Designing a minibinder against a VapC toxin from Methylosinus

The target was a VapC family toxin from a type II toxin-antitoxin system of an unclassified Methylosinus. Its binding site combined hydrophobic side chains on helices with exposed backbone groups and charged residues.

Target sequence: MILDTHVVLWWMLGEPRLPPEAVETIAKQPALFVSVASVWEFEIKSASGRLPGNIDFLEAVAALRCELLSIDAEDAVVAARLPPHHGDPFDRMIIAQARHRDLTIATHDRAFDRYATPILCV

The starting binder was a helical protein of 94 residues: SELREEAMEYYKHILKAQKNFRKNIKKLFKELAKEDDPKKRQEILKKIAKLNRSFMGKYKYHMDLIDDLMKKMSPKERKELKKEMKEYKKKFFQ

Predicted complex (target, then binder):
Amino acid sequence: MILDTHVVLWWMLGEPRLPPEAVETIAKQPALFVSVASVWEFEIKSASGRLPGNIDFLEAVAALRCELLSIDAEDAVVAARLPPHHGDPFDRMIIAQARHRDLTIATHDRAFDRYATPILCV
Amino acid sequence: SELREEAMEYYKHILKAQKNFRKNIKKLFKELAKEDDPKKRQEILKKIAKLNRSFMGKYKYHMDLIDDLMKKMSPKERKELKKEMKEYKKKFFQ
Repeated sequence: MILDTHVVLWWMLGEPRLPPEAVETIAKQPALFVSVASVWEFEIKSASGRLPGNIDFLEAVAALRCELLSIDAEDAVVAARLPPHHGDPFDRMIIAQARHRDLTIATHDRAFDRYATPILCV
Repeated sequence: SELREEAMEYYKHILKAQKNFRKNIKKLFKELAKEDDPKKRQEILKKIAKLNRSFMGKYKYHMDLIDDLMKKMSPKERKELKKEMKEYKKKFFQ
């Protein structure tokens, strides 16, 4: 299962948009993945002052033993060629990496359904 | 108004609970990071899930009380309350 950026962040913050059922389902997964694109998106938000300064995204990813997915050339090509249902380049990268690896995406965004990849909607 | 003040007291309780949640979840993630035994890791993950469920239960309970109070307010009072809550949260987590 690949986690989008907001799922990890909301878990750490106690954000009400992340229901307890989603947390329990994610915790039972045999393998968790996080894209380097999510690390990049988090660091952009942190640098702009939009996040509390005491969140360590990479520490949480490491504690969960998530595999960090590097972005390769094929991922970039697939992301660029996705149908235009979603414009955010970070989300498009997560979708591309999930499709290429047959991974379910944990996400709050129903727009991910349009890409014919399994989702855990939070 | 008395309704607005009561709603703010419930909201302050939620924020204190959220702050405690963030502190406790951070400690549990640090424990999880150090643990290699699969059985013990699963026990820590269960503690994390329980902490999340307990906090979300408190959040929902107090937000439902605030919503009930807002039903007794004018549209102007509701708008002012939402603004006050937003400003308080921003300062509280500064």

The binder's first helix lay against target residues Trp11 to Gly14 and against Ala60, Ala63 and Leu64. The following loop met target Arg65, and the second helix ran past target Trp11, Pro16, Pro20, Val23 and Glu24. All structures and effects on binding were computed, not measured. Each mutant was made from the current lead, initially the starting binder, and compared with it.

The first mutant carried Ile48→Trp in the second helix, where isoleucine had rested against target Trp11. This variant was predicted to be affinity-lowering and was set aside. No reliable bound arrangement emerged, so its contacts were unknown; the indole may have been too bulky to fit beside the target's tryptophan.

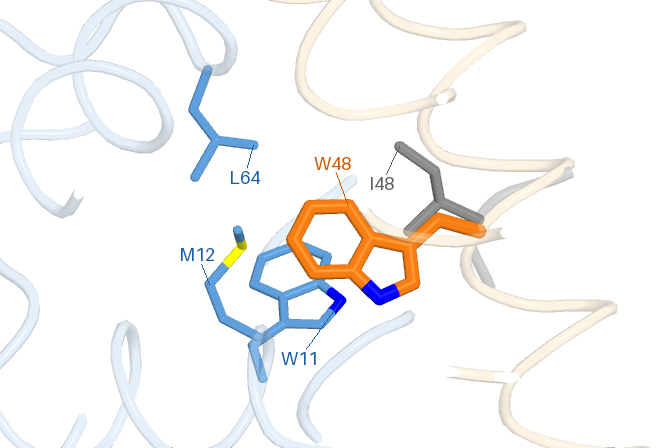
Ile48→Trp laid onto the earlier design's pose, with the old side chain gray, the new one orange, and target Trp11, Met12 and Leu64 blue. In every panel, a dashed line is a polar contact in that particular model; the text follows the consensus of the predictions, so the two can differ.

Leu45→Val altered a second-helix residue that had only grazed target Ala27 and Leu64. In this binder, the mutation was predicted to reduce binding sharply, and leucine was retained. The mutant could not be placed with confidence. Such light contacts did not explain the loss, although the β-branched valine may have suited the helix less well.

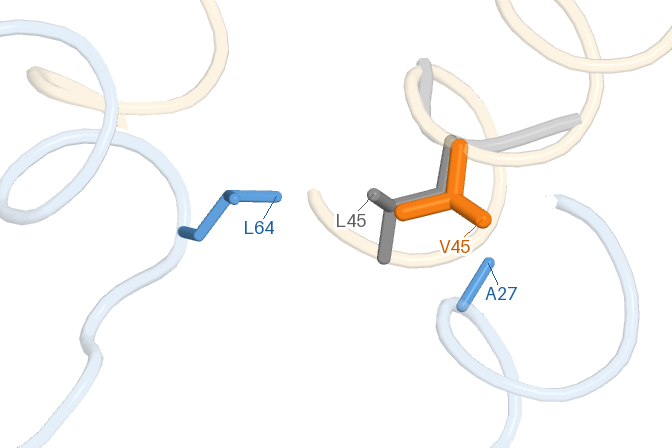
Leu45→Val laid onto the earlier pose, with target Ala27 and Leu64.

Asp36→Arg reversed the charge of a loop residue that had formed a salt bridge with target Arg65. Following this mutation, the modelled complex showed severely impaired binding, and the lead stood. The binding geometry was uncertain, but exchanging attraction for repulsion between two arginines was a likely cause.

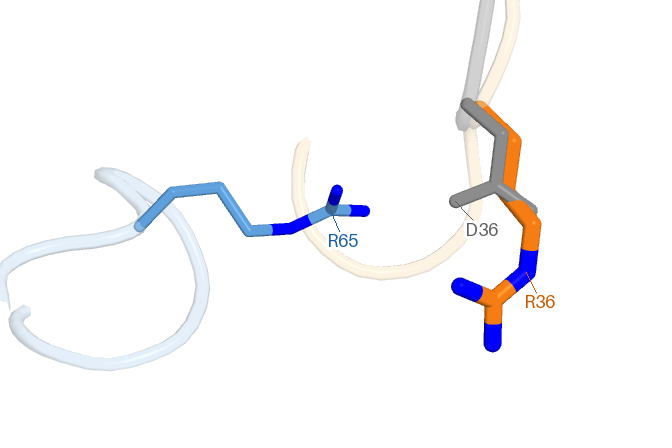
Asp36→Arg superimposed on the earlier pose, with target Arg65.

Phe29→Tyr and Leu32→Ile were made together in the first helix. The phenylalanine had contacted target Trp11, Met12, Ala60, Ala63 and Leu64, and the leucine had shared Ala63 and Leu64. The pair weakened the predicted interaction and was dropped. No dependable pose was found. Burying a hydroxyl or moving a side-chain branch could each have disturbed this hydrophobic patch, and their effects could not be separated.

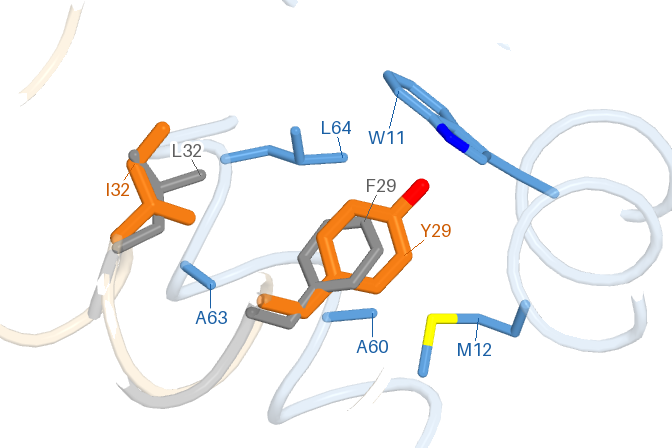
Phe29→Tyr and Leu32→Ile laid onto the earlier pose, with target Trp11, Met12, Ala60, Ala63 and Leu64.

Phe55→Trp enlarged a second-helix ring that had lain against target Gly14. The predicted consequence for complex formation was a large gain, and this mutant became the current lead. Tryptophan kept the packing and added a hydrogen bond to the glycine's backbone, while binder Lys30 came into contact with target Glu59. Glycine leaves the main chain accessible, which probably suited a broad ring carrying an NH donor.

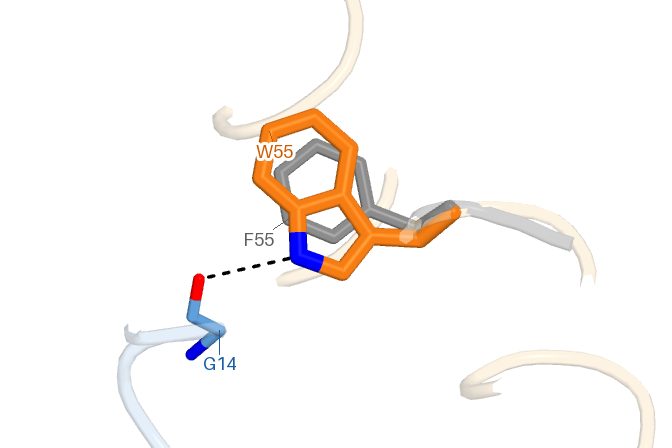
Phe55→Trp beside target Gly14.

Trp55→Tyr then replaced the indole that had covered and hydrogen-bonded to target Gly14. Predicted affinity decreased relative to the current lead, so tryptophan stayed. Tyrosine made both kinds of contact, but binder Lys30 left target Glu59, and the backbone of binder Ala33 lost its hydrogen bond to target Arg65. A donor alone seemed insufficient, suggesting that the indole's size or geometry also mattered.

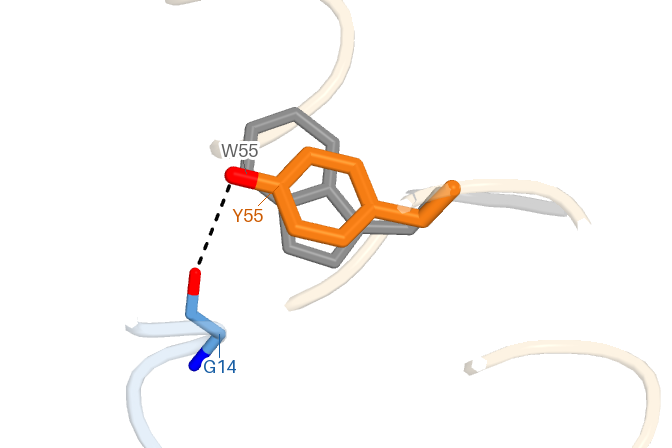
Trp55→Tyr beside target Gly14.

Arg22→Tyr changed a first-helix residue that had pressed against target Leu13 and hydrogen-bonded to its backbone. The variant was computed to be strongly affinity-lowering and was discarded. It had no trustworthy pose, but a rigid ring was perhaps unable to reach the backbone as the long, flexible arginine had.

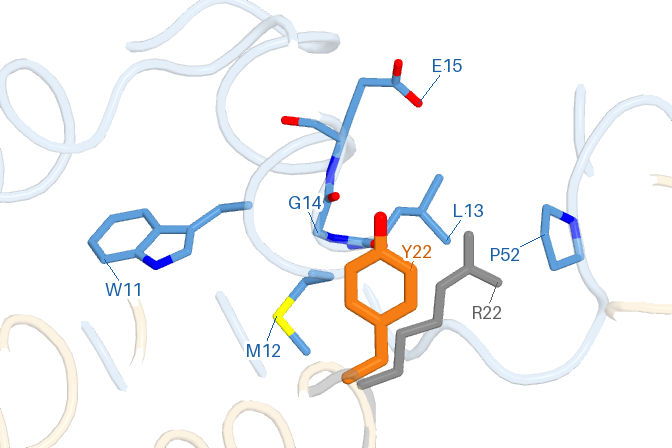
Arg22→Tyr laid onto the earlier pose, with target Trp11 to Glu15 and Pro52.

Pro38→Glu and Ile48→Met were combined in the second helix. The proline had made no persistent target contact, and the isoleucine had touched target Trp11. In this binder, the pair boosted predicted binding, and both mutations entered the lead. Glu38 formed a salt bridge with target Arg65, Met48 stayed against target Trp11, and binder Ile25 gained packing on target Trp11 and Met12. In exchange, binder Phe29 left target Ala63, and the backbones of binder Ala33 and Glu35 lost their hydrogen bonds to target Arg65. The added charge pair, the flexible methionine or both may have helped.

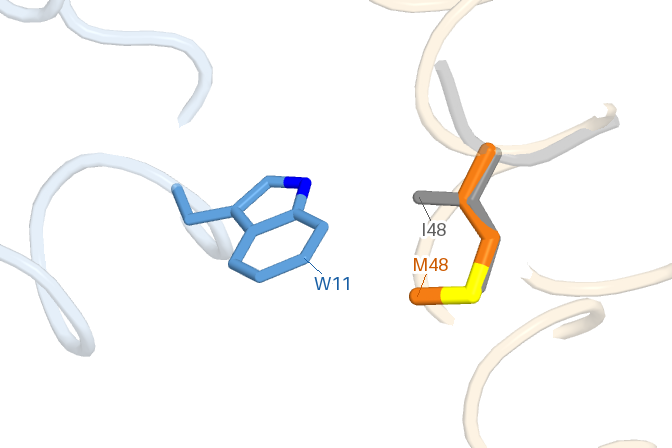
Ile48→Met beside target Trp11.

The next mutant joined Glu35→Lys in the loop with Met56→Phe in the second helix. The glutamate had brushed target Arg65, and the methionine had spanned target Pro16 and Pro20. Following these mutations, the modelled complex showed essentially unchanged binding, and neither was kept. The Lys35 backbone hydrogen-bonded to target Arg65, while Phe56 held target Pro20 but lost Pro16. These changes may have offset each other, or each may have mattered little.

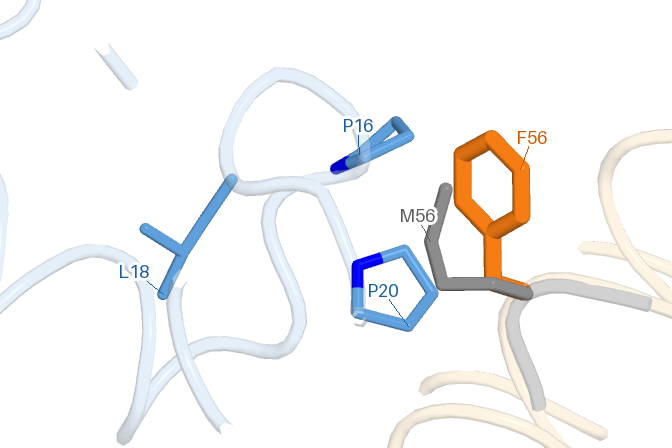
Met56→Phe with target Pro16, Leu18 and Pro20.

Arg22→Tyr was tried again in the updated lead, where arginine still lay against target Leu13 and bonded to its backbone. The main finding was a greatly weakened predicted interaction, and arginine remained. Tyrosine contacted target Met12, Leu13 and Ile55 and hydrogen-bonded to the backbone of target Asn54 instead. Meanwhile, binder Gln18 lost its bond to target Gly14, and salt bridges disappeared from binder Asp36 to target Arg65 and from binder Arg53 to target Glu21. Accommodating the ring apparently cost polar contacts across the interface.

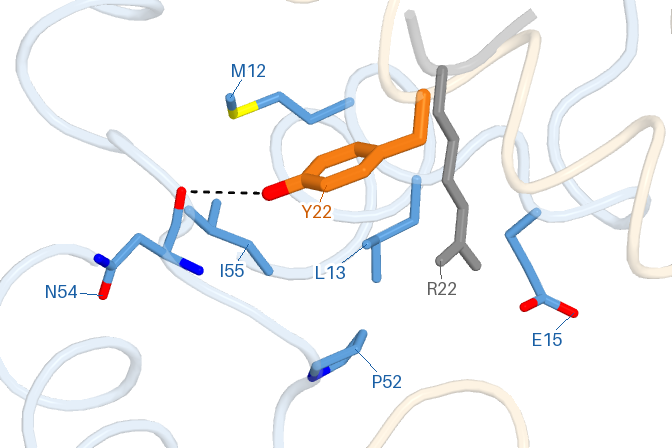
Arg22→Tyr with target Met12, Leu13, Glu15, Pro52, Asn54 and Ile55.

Phe21→Tyr added a hydroxyl to a first-helix ring that had rested on target Leu13 and Gly14. The computed consequence for complex formation was a gain, and the mutant became the current lead. Tyrosine preserved that packing and hydrogen-bonded to the backbone of target Trp11. The likely advantage was a new polar interaction from a ring that already fitted.

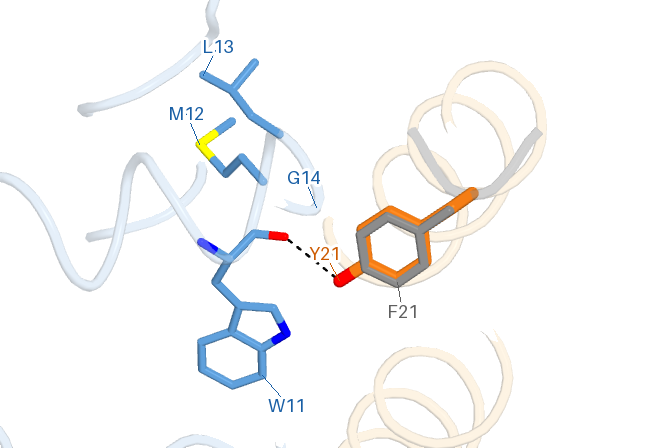
Phe21→Tyr with target Trp11, Met12, Leu13 and Gly14.

Tyr21→His was next paired with Phe29→Trp. The tyrosine had made the contacts just described, and the phenylalanine had sat among target Trp11, Met12, Ala60 and Leu64. Against the current lead, predicted affinity fell steeply, and the pair was rejected. His21 touched only target Gly14. Trp29 kept its predecessor's contacts, reached target Ala63 and bonded to the target Trp11 backbone. Binder Arg22 gained a salt bridge with target Glu15, and binder Trp55 met target Pro16, but the hydrogen bonds from binder Gln18 and Arg22 to the target backbone were lost. Those losses may have outweighed the additions, though neither mutation could be blamed alone.

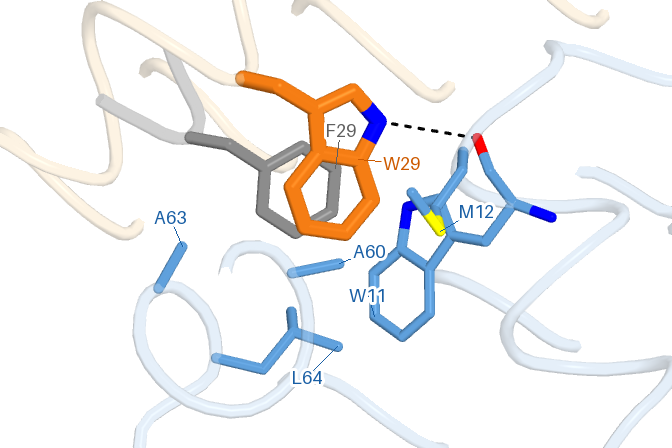
Phe29→Trp with target Trp11, Met12, Ala60, Ala63 and Leu64.

Arg41→Lys altered a second-helix residue that had hydrogen-bonded to the backbone of target Ala63 and lain against target Arg65 despite their like charges. The variant was predicted to be strongly affinity-lowering and was not adopted. Lysine remained beside target Arg65 but lacked the backbone bond. Binder Asp36 also lost its salt bridge, and binder Ile25 left target Trp11. The guanidinium group probably positioned this region in a way that positive charge alone could not.

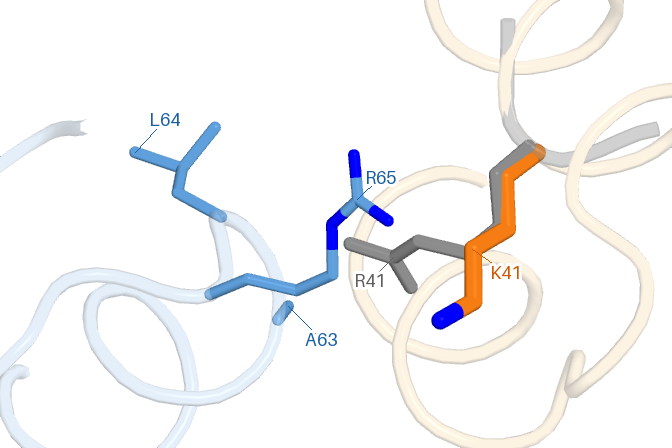
Arg41→Lys with target Ala63, Leu64 and Arg65.

Ala33→Gly in the first helix was combined with the reversion Glu38→Pro. The alanine had touched target Ala63, and the glutamate had paired with target Arg65. In this binder, the pair did not appreciably alter predicted binding, and the lead was retained. Gly33 only skimmed target Ala63 and Arg65, and Pro38 made no lasting contact, but the backbone of binder Glu35 regained its bond to target Arg65. The Glu38 salt bridge thus appeared dispensable here, possibly because that bond compensated.

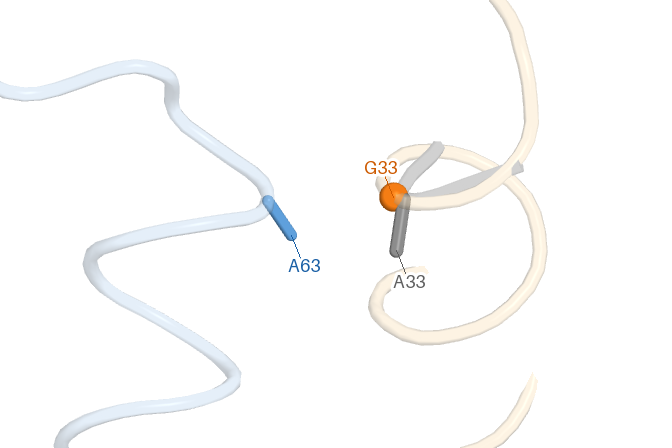
Ala33→Gly beside target Ala63.

Phe93→His changed a third-helix residue that had made no consistent contact with the target. Following this mutation, the modelled complex showed about the same binding, and phenylalanine was left in place. Histidine likewise stayed clear of the target, which probably explained the indifference.

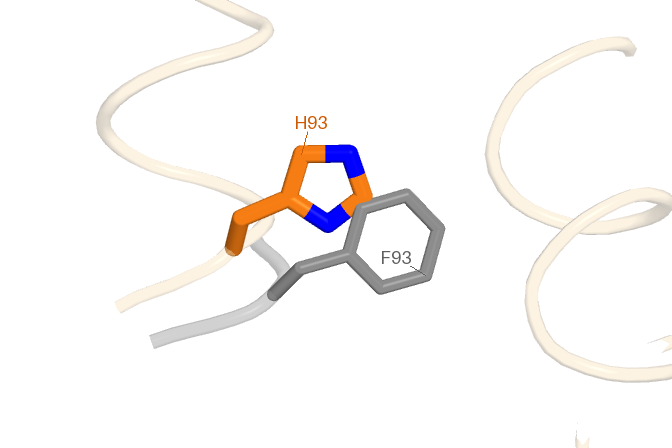
Phe93→His, with no target residue near enough to be drawn.

Tyr21→Met replaced the side chain that had covered target Leu13 and Gly14 and bonded to the target Trp11 backbone. The mutation was expected to weaken the interaction greatly, and tyrosine was kept. Methionine retained only the contact with target Gly14. Since phenylalanine had also reached target Leu13, whereas histidine in the double mutant had not, a six-membered ring seemed to fit this surface best.

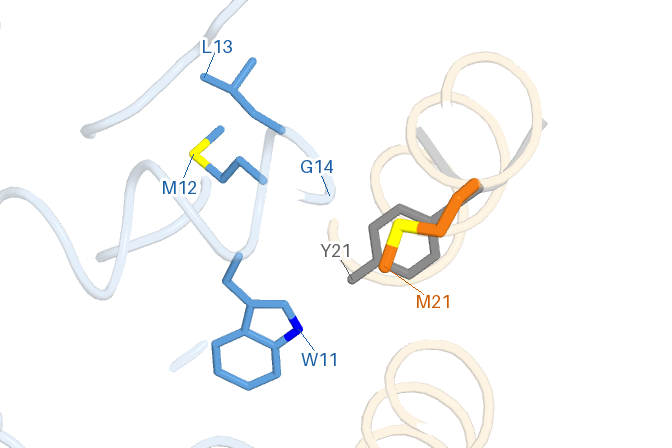
Tyr21→Met with target Trp11, Met12, Leu13 and Gly14.

Tyr59→Arg changed a second-helix residue that had leaned on target Pro16. Predicted affinity was roughly maintained relative to the current lead, and the mutation was not carried forward. Arginine kept the contact, presumably through its aliphatic stem. Target Glu15 gained a hydrogen bond from binder Gln18 and a salt bridge with binder Arg22, but these brought no evident benefit.

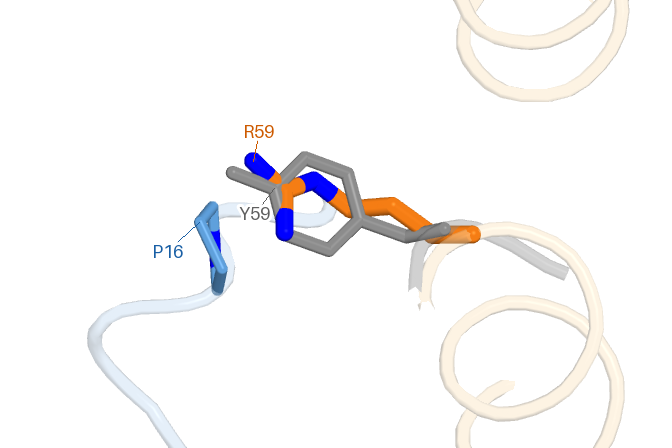
Tyr59→Arg beside target Pro16.

Glu38→Ala and Arg41→Pro were made together. Both original residues had contacted target Arg65, and the arginine had also bonded to the backbone of target Ala63. The predicted consequence for complex formation was a large loss, and the pair was discarded. Ala38 made no stable contact, and Pro41 touched target Arg65 without the backbone bond. Binder Asp36 lost its salt bridge, and binder Ile25 and Phe29 left target Trp11, although Phe29 regained target Ala63. The earlier lysine mutant suggested that losing Arg41 contributed, and proline may also have distorted the helix, but neither mutation was tested alone.

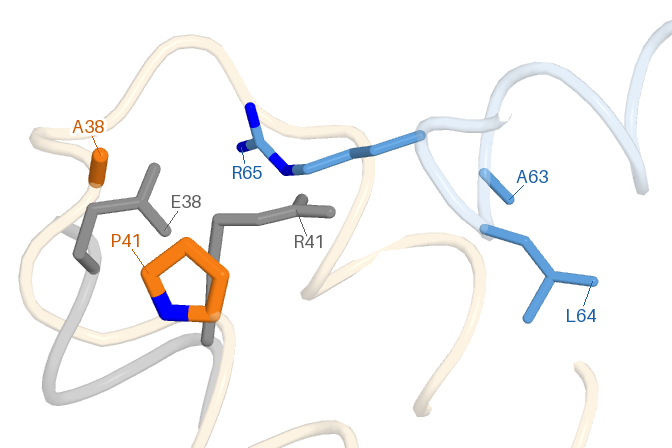
Arg41→Pro and Glu38→Ala with target Ala63, Leu64 and Arg65.

The best design carried Phe21→Tyr, Pro38→Glu, Ile48→Met and Phe55→Trp. Its interface was modelled with confidence, and it was predicted to bind far better than the starting binder.

Final sequence: SELREEAMEYYKHILKAQKNYRKNIKKLFKELAKEDDEKKRQEILKKMAKLNRSWMGKYKYHMDLIDDLMKKMSPKERKELKKEMKEYKKKFFQ

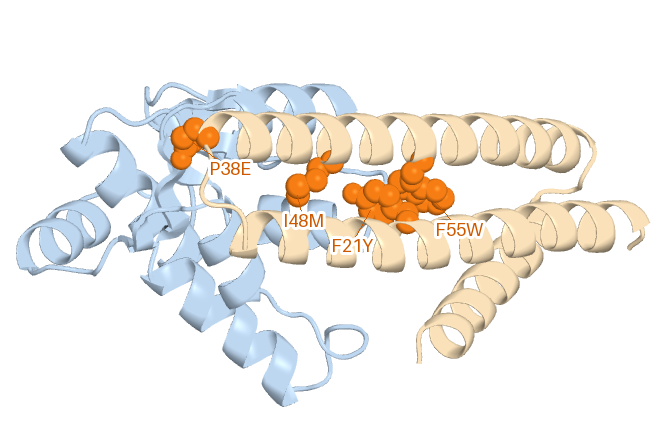
The whole final complex, with the target pale blue, the binder pale orange and the side chains that differ from the start as orange spheres.

Overall, the predictions favored a binder that both covered and hydrogen-bonded to the target backbone from Trp11 to Gly14. Binder Tyr21 and Trp55 did so with donor-bearing aromatic rings, supported by Gln18 and Arg22. Beside them, the preferred surface was hydrophobic, with binder Ile25, Phe29, Leu32 and Met48 against the patch around target Trp11, Met12 and Leu64, and binder Leu45 at its edge. Near target Arg65, the predictions favored an acidic residue at binder position 36 and arginine at 41. Binder positions 33, 35, 38, 56, 59 and 93 appeared more tolerant, though the first four were varied only in pairs.

The predictions argued against methionine at binder position 21, tyrosine at 22, arginine at 36, lysine at 41, valine at 45, tryptophan at 48 and tyrosine in place of Trp55. Larger or more polar rings at 29, histidine at 21, isoleucine at 32 and proline at 41 were disfavored only as parts of double mutants. New contacts were a poor trade in the models when they came at the expense of existing hydrogen bonds to the backbone of target Leu13 and Gly14.